Mutating an antibody Fv against YhbY

The target is the ribosome assembly RNA-binding protein YhbY from Legionellales.

Target sequence: MNKEQLLQLKKNAHHLKPVILIGQKGLSDAVMNETDVALNAHECIKVKVSGCERDERPMIINTLCESLNATLIDTIGHIAVIYRKNDKKSR

Starting Fv, numbered sequentially along each chain: VH: QVQLTESGPGLVAPSQSLSITCTVSGFSLTSYSVHWVRQPPGKGLEWLVVIIGEHQTAYNSALKSRLSISKDNSKSQVFLKMNSLQTDDTAMYYCAREAAFDYWGQGTTLTVSS VL: DIELTQSPATLSVTPGDSVSLSCRASQSVDDYLHWYQQKSHESPRLLIKYADELMSGIPSRFSGSGSGTDFTLSINSVETEDFGMYFCQQNRQSPITFGGGTKLEIK

Computed backbone of the complex, before any changes:
Amino acid sequence: MNKEQLLQLKKNAHHLKPVILIGQKGLSDAVMNETDVALNAHECIKVKVSGCERDERPMIINTLCESLNATLIDTIGHIAVIYRKNDKKSR
Amino acid sequence: QVQLTESGPGLVAPSQSLSITCTVSGFSLTSYSVHWVRQPPGKGLEWLVVIIGEHQTAYNSALKSRLSISKDNSKSQVFLKMNSLQTDDTAMYYCAREAAFDYWGQGTTLTVSS
Amino acid sequence: DIELTQSPATLSVTPGDSVSLSCRASQSVDDYLHWYQQKSHESPRLLIKYADELMSGIPSRFSGSGSGTDFTLSINSVETEDFGMYFCQQNRQSPITFGGGTKLEIK
């Protein structure tokens, strides 16, 4: 991903609502499946992480991204913006 | 009391596999992440892998092809496996709790020598 | 990967001196920067969490400051038990990374 793509994604993400909410149960199979579906549908999504210890929040986000082959675009407080290109959608 | 204790083989030949176990007490593996961190003799610390949530994992990308982590919540155990060992894998291996490592085990030494 | 650069590599002091140890990140880690002490043949011990939060049981002569990319661990009036290695660590982004360390030794 080049600098221009990253900047455009950050700008577009500014107006998004969170589509995935990660609560007290953390990274469950349900959360992983729901996030995968959201990435396929939207490519760039907001994920809100709540109900966990402060030091776990970055690790939860980074583990989510690695597991789903997604790229972390930005974080603002409890919100992470993540991206995964969907080749079917690009066509 | 929160405790983590590593156990492993001590001495392993090159090209073999490492299996080490972290046994925890004083907290639940369903509530806290556990990480593996290593330290070669006289050198700094290197993060290897975490297991968090139900069974989600993240790996140091430099070592990902050779590492796996799993856990057994009922036994309060976390398992690290590392394949294709080389002499530069010689290190102290620690398990530690959370991503601001508030509790560490005492470590287990691995020596990889032919 | 976020690289953490600690300086100086070695700091030789007399007990009673006050010192500052530097950790610089290659990109912002916000305040997700933690400090550890490691004495010979021991596991690391967490001293300071989130740049400036002193852990329970750590002497008040230890303090931390900074955010973003530049961080400092300060020790006011070094005591003989303070000699050893000091590491910084970030968990803002995977992989988790550590600085190379500063050795605090007696002059």

All structures and outcomes here are computed rather than measured, and real binding may differ.

1. Problem: What does VL Glu53→Arg, in CDR-L2, do to the starting design? Solution: The mutation is predicted to be harmless. The glutamate forms a salt bridge with target Arg54, whereas the arginine puts two positive charges close together. That this reversal is tolerated suggests the bridge contributes little. The starting design remains the running best.

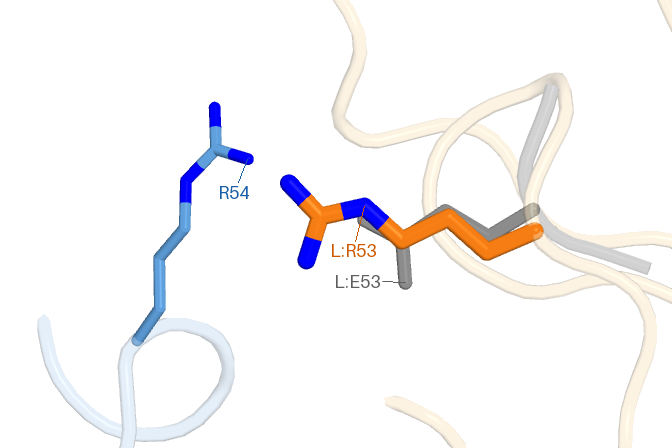
VL Glu53→Arg beside target Arg54, with the old side chain gray, the new one orange and the target blue. Dashes in these pictures mark polar contacts in a single prediction; the discussion ignores those that don't recur across predictions.

2. Problem: How does VL Ser94→Gly, in CDR-L3, fare? Solution: Predicted binding is about the same, and the mutant is set aside. Serine rests against target Asn62, while glycine only grazes target Pro58, Met59 and Asn62. The Fv also shifts, with VH Trp47 replacing VH His35 against target Met59 and hydrogen bonds both made and broken. These exchanges may cancel out.

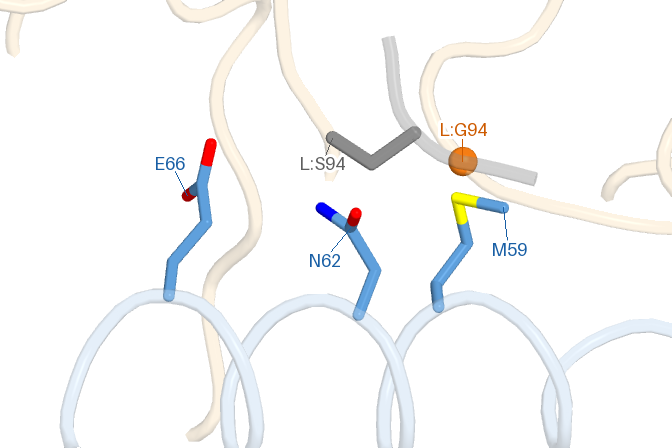
VL Ser94→Gly with target Met59, Asn62 and Glu66.

3. Problem: What follows from VH Glu98→Gln, in CDR-H3? Solution: The modelled interface improves. The glutamate lies against target Glu56 and near target Asp55, crowding three negative charges together. Glutamine, similar in size but neutral, settles against target Asp55, and VH Gln56 gains a hydrogen bond to target Asp29. Relief of repulsion is the likely explanation. This mutant becomes the running best.

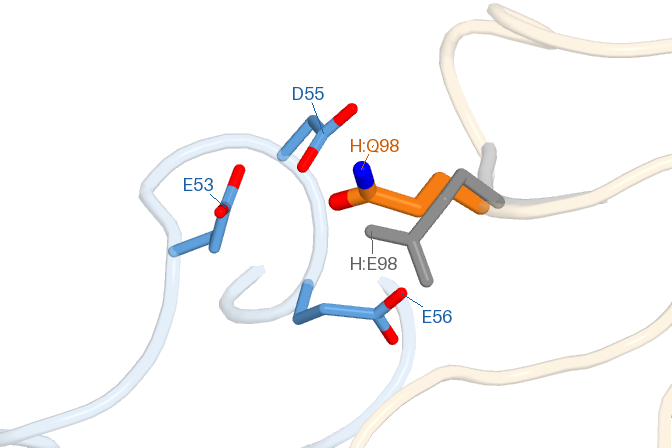
VH Glu98→Gln with target Glu53, Asp55 and Glu56.

4. Problem: What is the effect of VL Tyr32→Arg, in CDR-L1? Solution: It is predicted to weaken binding, so tyrosine stays. Both side chains lie against target Pro58, but in the mutant VH Gln98 loses its contact with target Asp55. A flexible, charged side chain may be a poorer partner for the nonpolar proline ring.

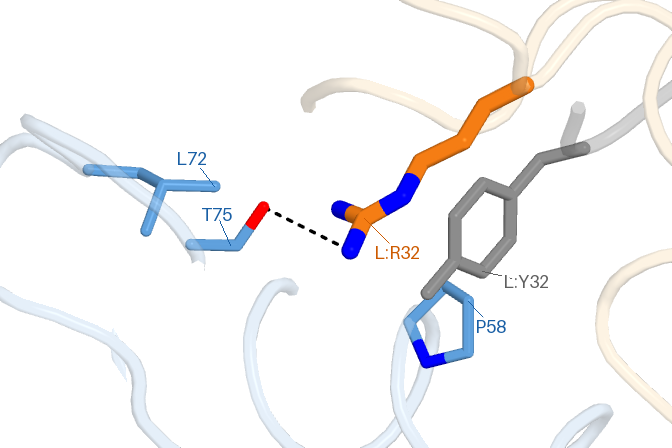
VL Tyr32→Arg with target Pro58, Leu72 and Thr75.

5. Problem: What happens with VH Ser33→Arg + VL Asp30→Leu, in CDR-H1 and CDR-L1? Solution: The modelled interface is no better or worse, and neither mutation is kept. VH Ser33 hydrogen-bonds to target Glu56, while arginine leans on that residue and bonds to the backbone of target Lys25. VL Asp30 only brushes target Thr75, and leucine finds no lasting partner. The pair seems to trade contacts of similar worth, though the separate effects are unknown.

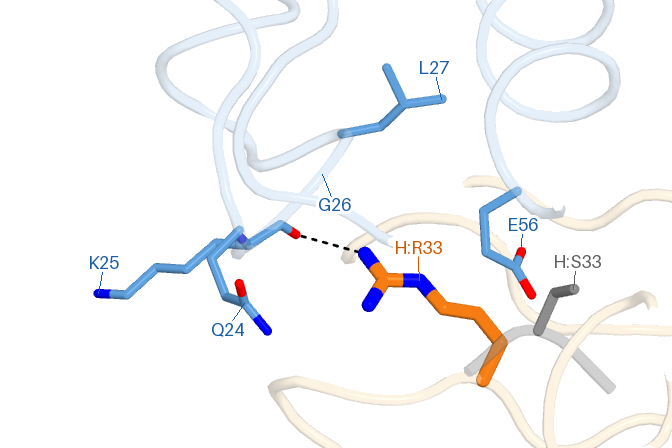
VH Ser33→Arg with target Lys25, Glu56 and nearby residues.

6. Problem: How does VH Gln98→His compare with the running best? Solution: Predicted binding holds level, and glutamine stays. Where glutamine touches target Asp55, histidine also reaches target Glu53 and Glu56 and hydrogen-bonds to both. The extra bonds bring no evident benefit, consistent with the earlier gain here coming mainly from removing a negative charge.

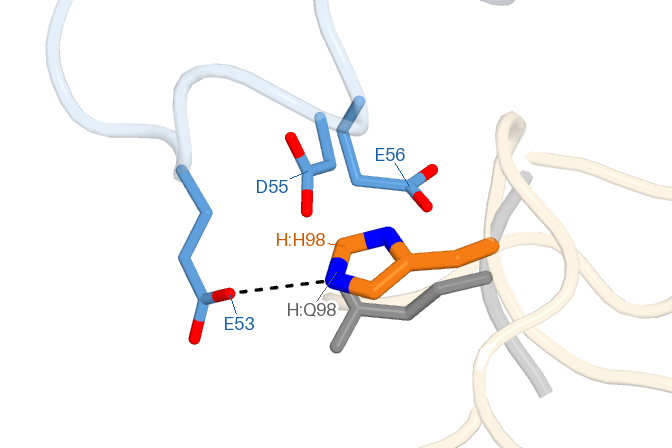
VH Gln98→His with target Glu53, Asp55 and Glu56.

7. Problem: What does VH Gly53→Arg do in CDR-H2? Solution: This mutation is predicted to be harmful and is dropped. Glycine scarcely meets target Leu27. Arginine forms a salt bridge with target Glu56, touches target Cys52 and bonds to the backbone of target Gly51. However, VH Ser33 loses a hydrogen bond to target Glu56, and VH His35 leaves target Met59. The long side chain probably disrupts more than it adds.

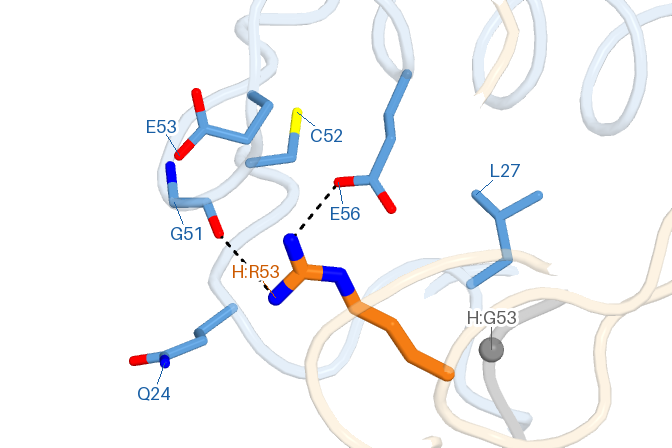
VH Gly53→Arg with target Leu27, Gly51, Cys52 and Glu56.

8. Problem: What comes of VL Tyr32→Leu + VL Gln93→Lys, in CDR-L1 and CDR-L3? Solution: The pair is predicted to be harmless but offers no gain, so the running best stands. Leucine covers target Pro58 as tyrosine does, and lysine, like glutamine, hardly reaches target Asn62. The proline contact appears not to require an aromatic ring.

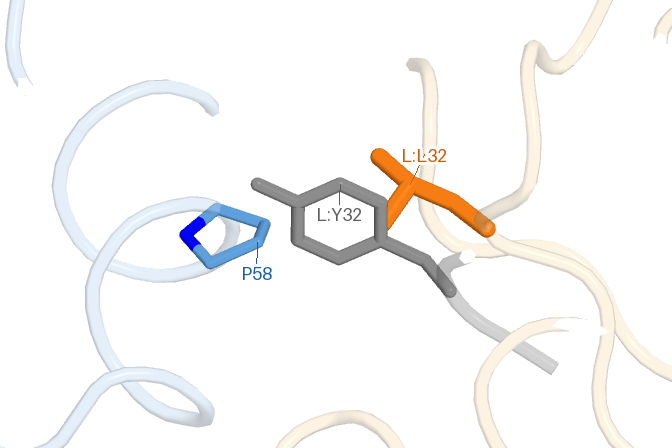
VL Tyr32→Leu with target Pro58.

9. Problem: How does the design respond to VL Ser94→Trp, in CDR-L3? Solution: The modelled interface deteriorates, and serine stays. In the running best, serine only skims target Asn62 and Glu66. Tryptophan presses against target Met59 and Asn62 and hydrogen-bonds to target Thr63, but VH Val50 loses target Met59 and VH Ala58 loses target Thr63. Since glycine is tolerated here, the likely trouble is bulk that displaces VH contacts.

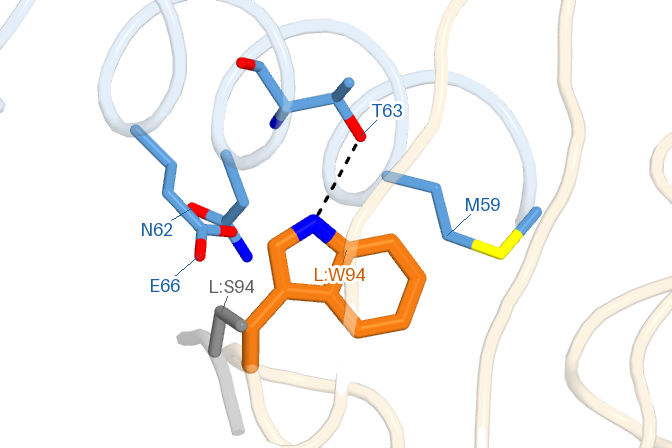
VL Ser94→Trp with target Met59, Asn62, Thr63 and Glu66.

10. Problem: What is the result of VH Gln98→Ser + VL Tyr32→His, in CDR-H3 and CDR-L1? Solution: Together they are predicted to strengthen binding, and both enter the running best. VH Ser98 exchanges glutamine's contact with target Asp55 for a hydrogen bond to target Glu56, while VL His32 keeps a ring against target Pro58. VL Ser94 also gains a hydrogen bond to target Glu66. A small hydroxyl side chain plausibly suits the acidic patch, but neither mutation can be credited alone.

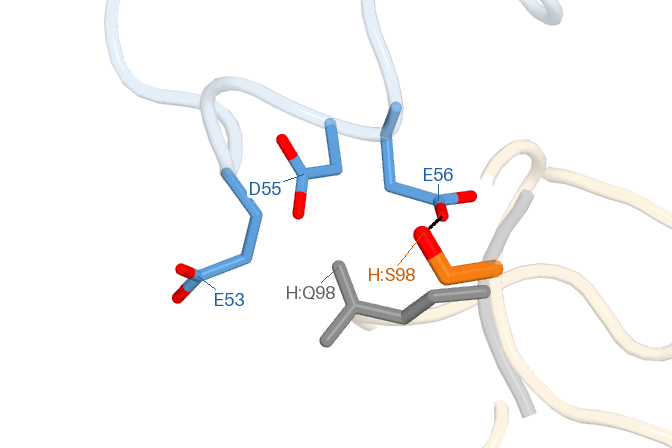
VH Gln98→Ser with target Glu53, Asp55 and Glu56.

11. Problem: What does VH Tyr32→His, in CDR-H1, change? Solution: Binding is expected to stay much the same, so tyrosine is retained. Both rings rest on target Glu53, and histidine adds a hydrogen bond to it. Meanwhile VL Tyr50 loses its hydrogen bond to target Asp55, which may offset the gain.

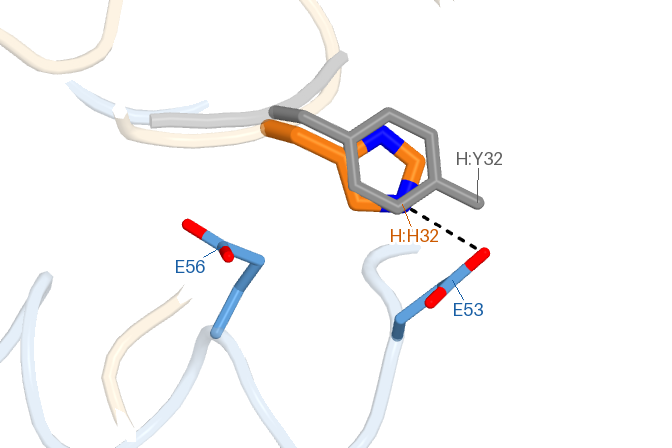
VH Tyr32→His with target Glu53 and Glu56.

12. Problem: How does VH Tyr59→Arg, in CDR-H2, perform? Solution: It is predicted to be neutral and is not carried forward. Either residue hydrogen-bonds to target Glu66 through its own backbone, and arginine adds no salt bridge. A contact made by the main chain probably depends little on which side chain is attached.

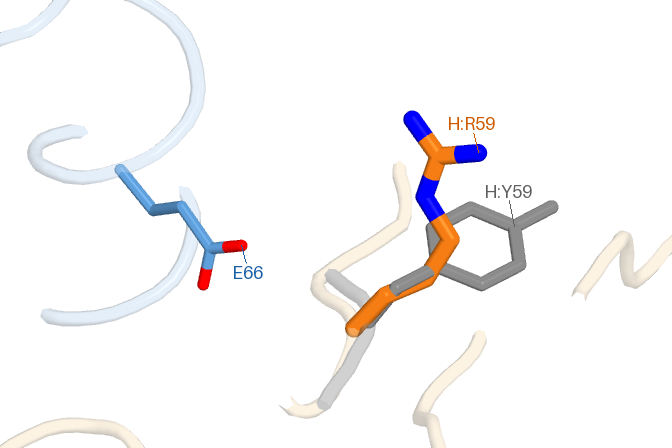
VH Tyr59→Arg with target Glu66.

13. Problem: What about VH Ala58→Arg, also in CDR-H2? Solution: It is predicted to diminish binding sharply, and alanine stays. Alanine sits against target Thr63, and arginine keeps that contact while adding a salt bridge to target Glu66. Contacts then rearrange across both chains. VL Asp31 gains a salt bridge to target Arg54, but hydrogen bonds from VH Gln56 to target Asp29 and from VL Asn91 to target Asn62 disappear. The larger residue may unsettle the fit, although the contacts alone do not explain so large a loss.

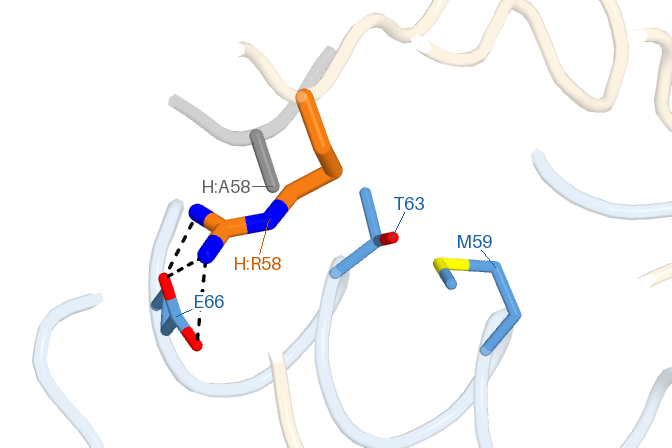
VH Ala58→Arg with target Met59, Thr63 and Glu66.

14. Problem: Where does VL Arg92→Val, in CDR-L3, lead? Solution: The modelled interface deteriorates, leaving the running best unchanged. Arginine extends to target Leu72, whereas the short, branched valine makes only glancing contact with target Pro58 and Asn62. Farther away, VH Ser33 loses its backbone hydrogen bond to target Glu56. Arginine's reach may matter more here than its charge.

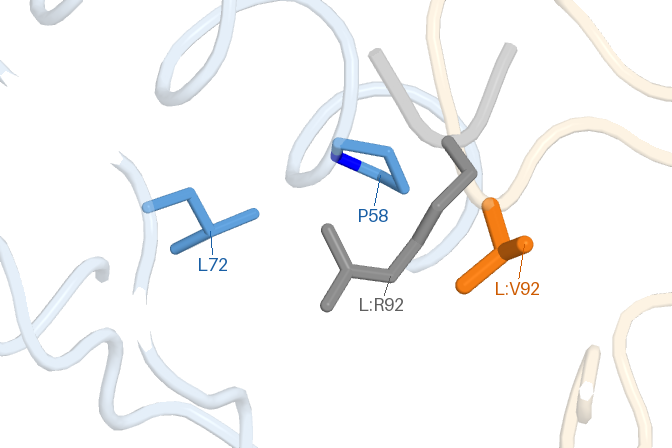
VL Arg92→Val with target Pro58 and Leu72.

15. Problem: What is the effect of VH Ala100→Pro, in CDR-H3? Solution: It is predicted to boost binding and joins the running best. Alanine hardly reaches target Asp55, while the proline ring fits against it. VH Asp102 no longer sits close to that same negative charge, and VH Ala58 gains contact with target Glu66, though VL Ser94 loses its hydrogen bond there. Closer packing, less repulsion and perhaps a stiffer loop could all contribute.

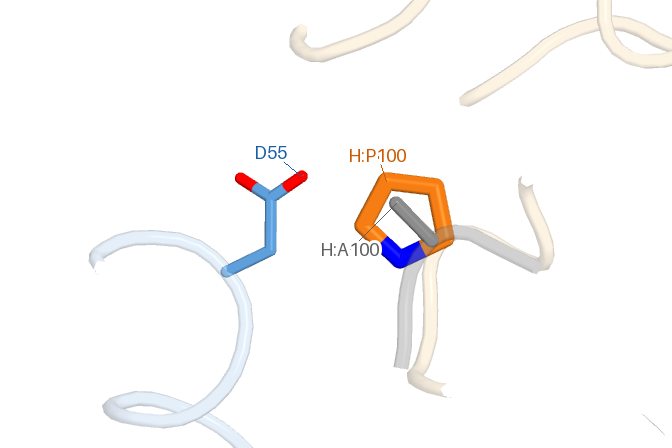
VH Ala100→Pro with target Asp55.

The best design overall carries VH Glu98→Ser + VH Ala100→Pro + VL Tyr32→His. Its interface is modelled with confidence and is predicted to be far better than that of the starting Fv.

Final sequence: VH: QVQLTESGPGLVAPSQSLSITCTVSGFSLTSYSVHWVRQPPGKGLEWLVVIIGEHQTAYNSALKSRLSISKDNSKSQVFLKMNSLQTDDTAMYYCARSAPFDYWGQGTTLTVSS VL: DIELTQSPATLSVTPGDSVSLSCRASQSVDDHLHWYQQKSHESPRLLIKYADELMSGIPSRFSGSGSGTDFTLSINSVETEDFGMYFCQQNRQSPITFGGGTKLEIK

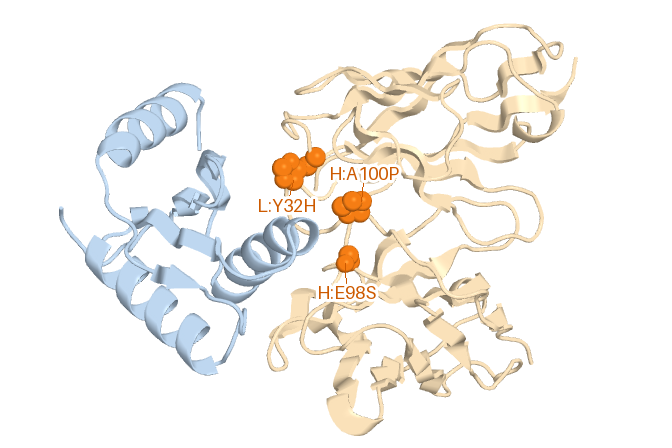
The final complex, with the target pale blue, the Fv pale orange and side chains that differ from the start as orange spheres.

What does this target want from a binder? The predictions favor a largely nonpolar cradle for target Met59, formed by VH His35, Val50, Ile52 and Ala99 and VL Ile96. Beside it, VH Glu54, His55 and Gln56 supply hydrogen bonds to the target stretch from Leu27 to Asp29.

Facing the target's acidic Glu53, Asp55 and Glu56, they favor uncharged hydrogen-bond donors, as at VH Tyr32, Ser33 and Ser98, with proline at VH position 100. They also favor small residues at VH positions 53 and 58 and VL position 94, a long side chain at VL position 92 to reach target Leu72, and an uncharged one at VL position 32 against target Pro58.

They disfavor a negative charge at VH position 98, tryptophan at VL position 94, and arginine at VH positions 53 and 58 or VL position 32. Even on this acidic surface, a new salt bridge is not predicted to help when it comes at the cost of existing contacts.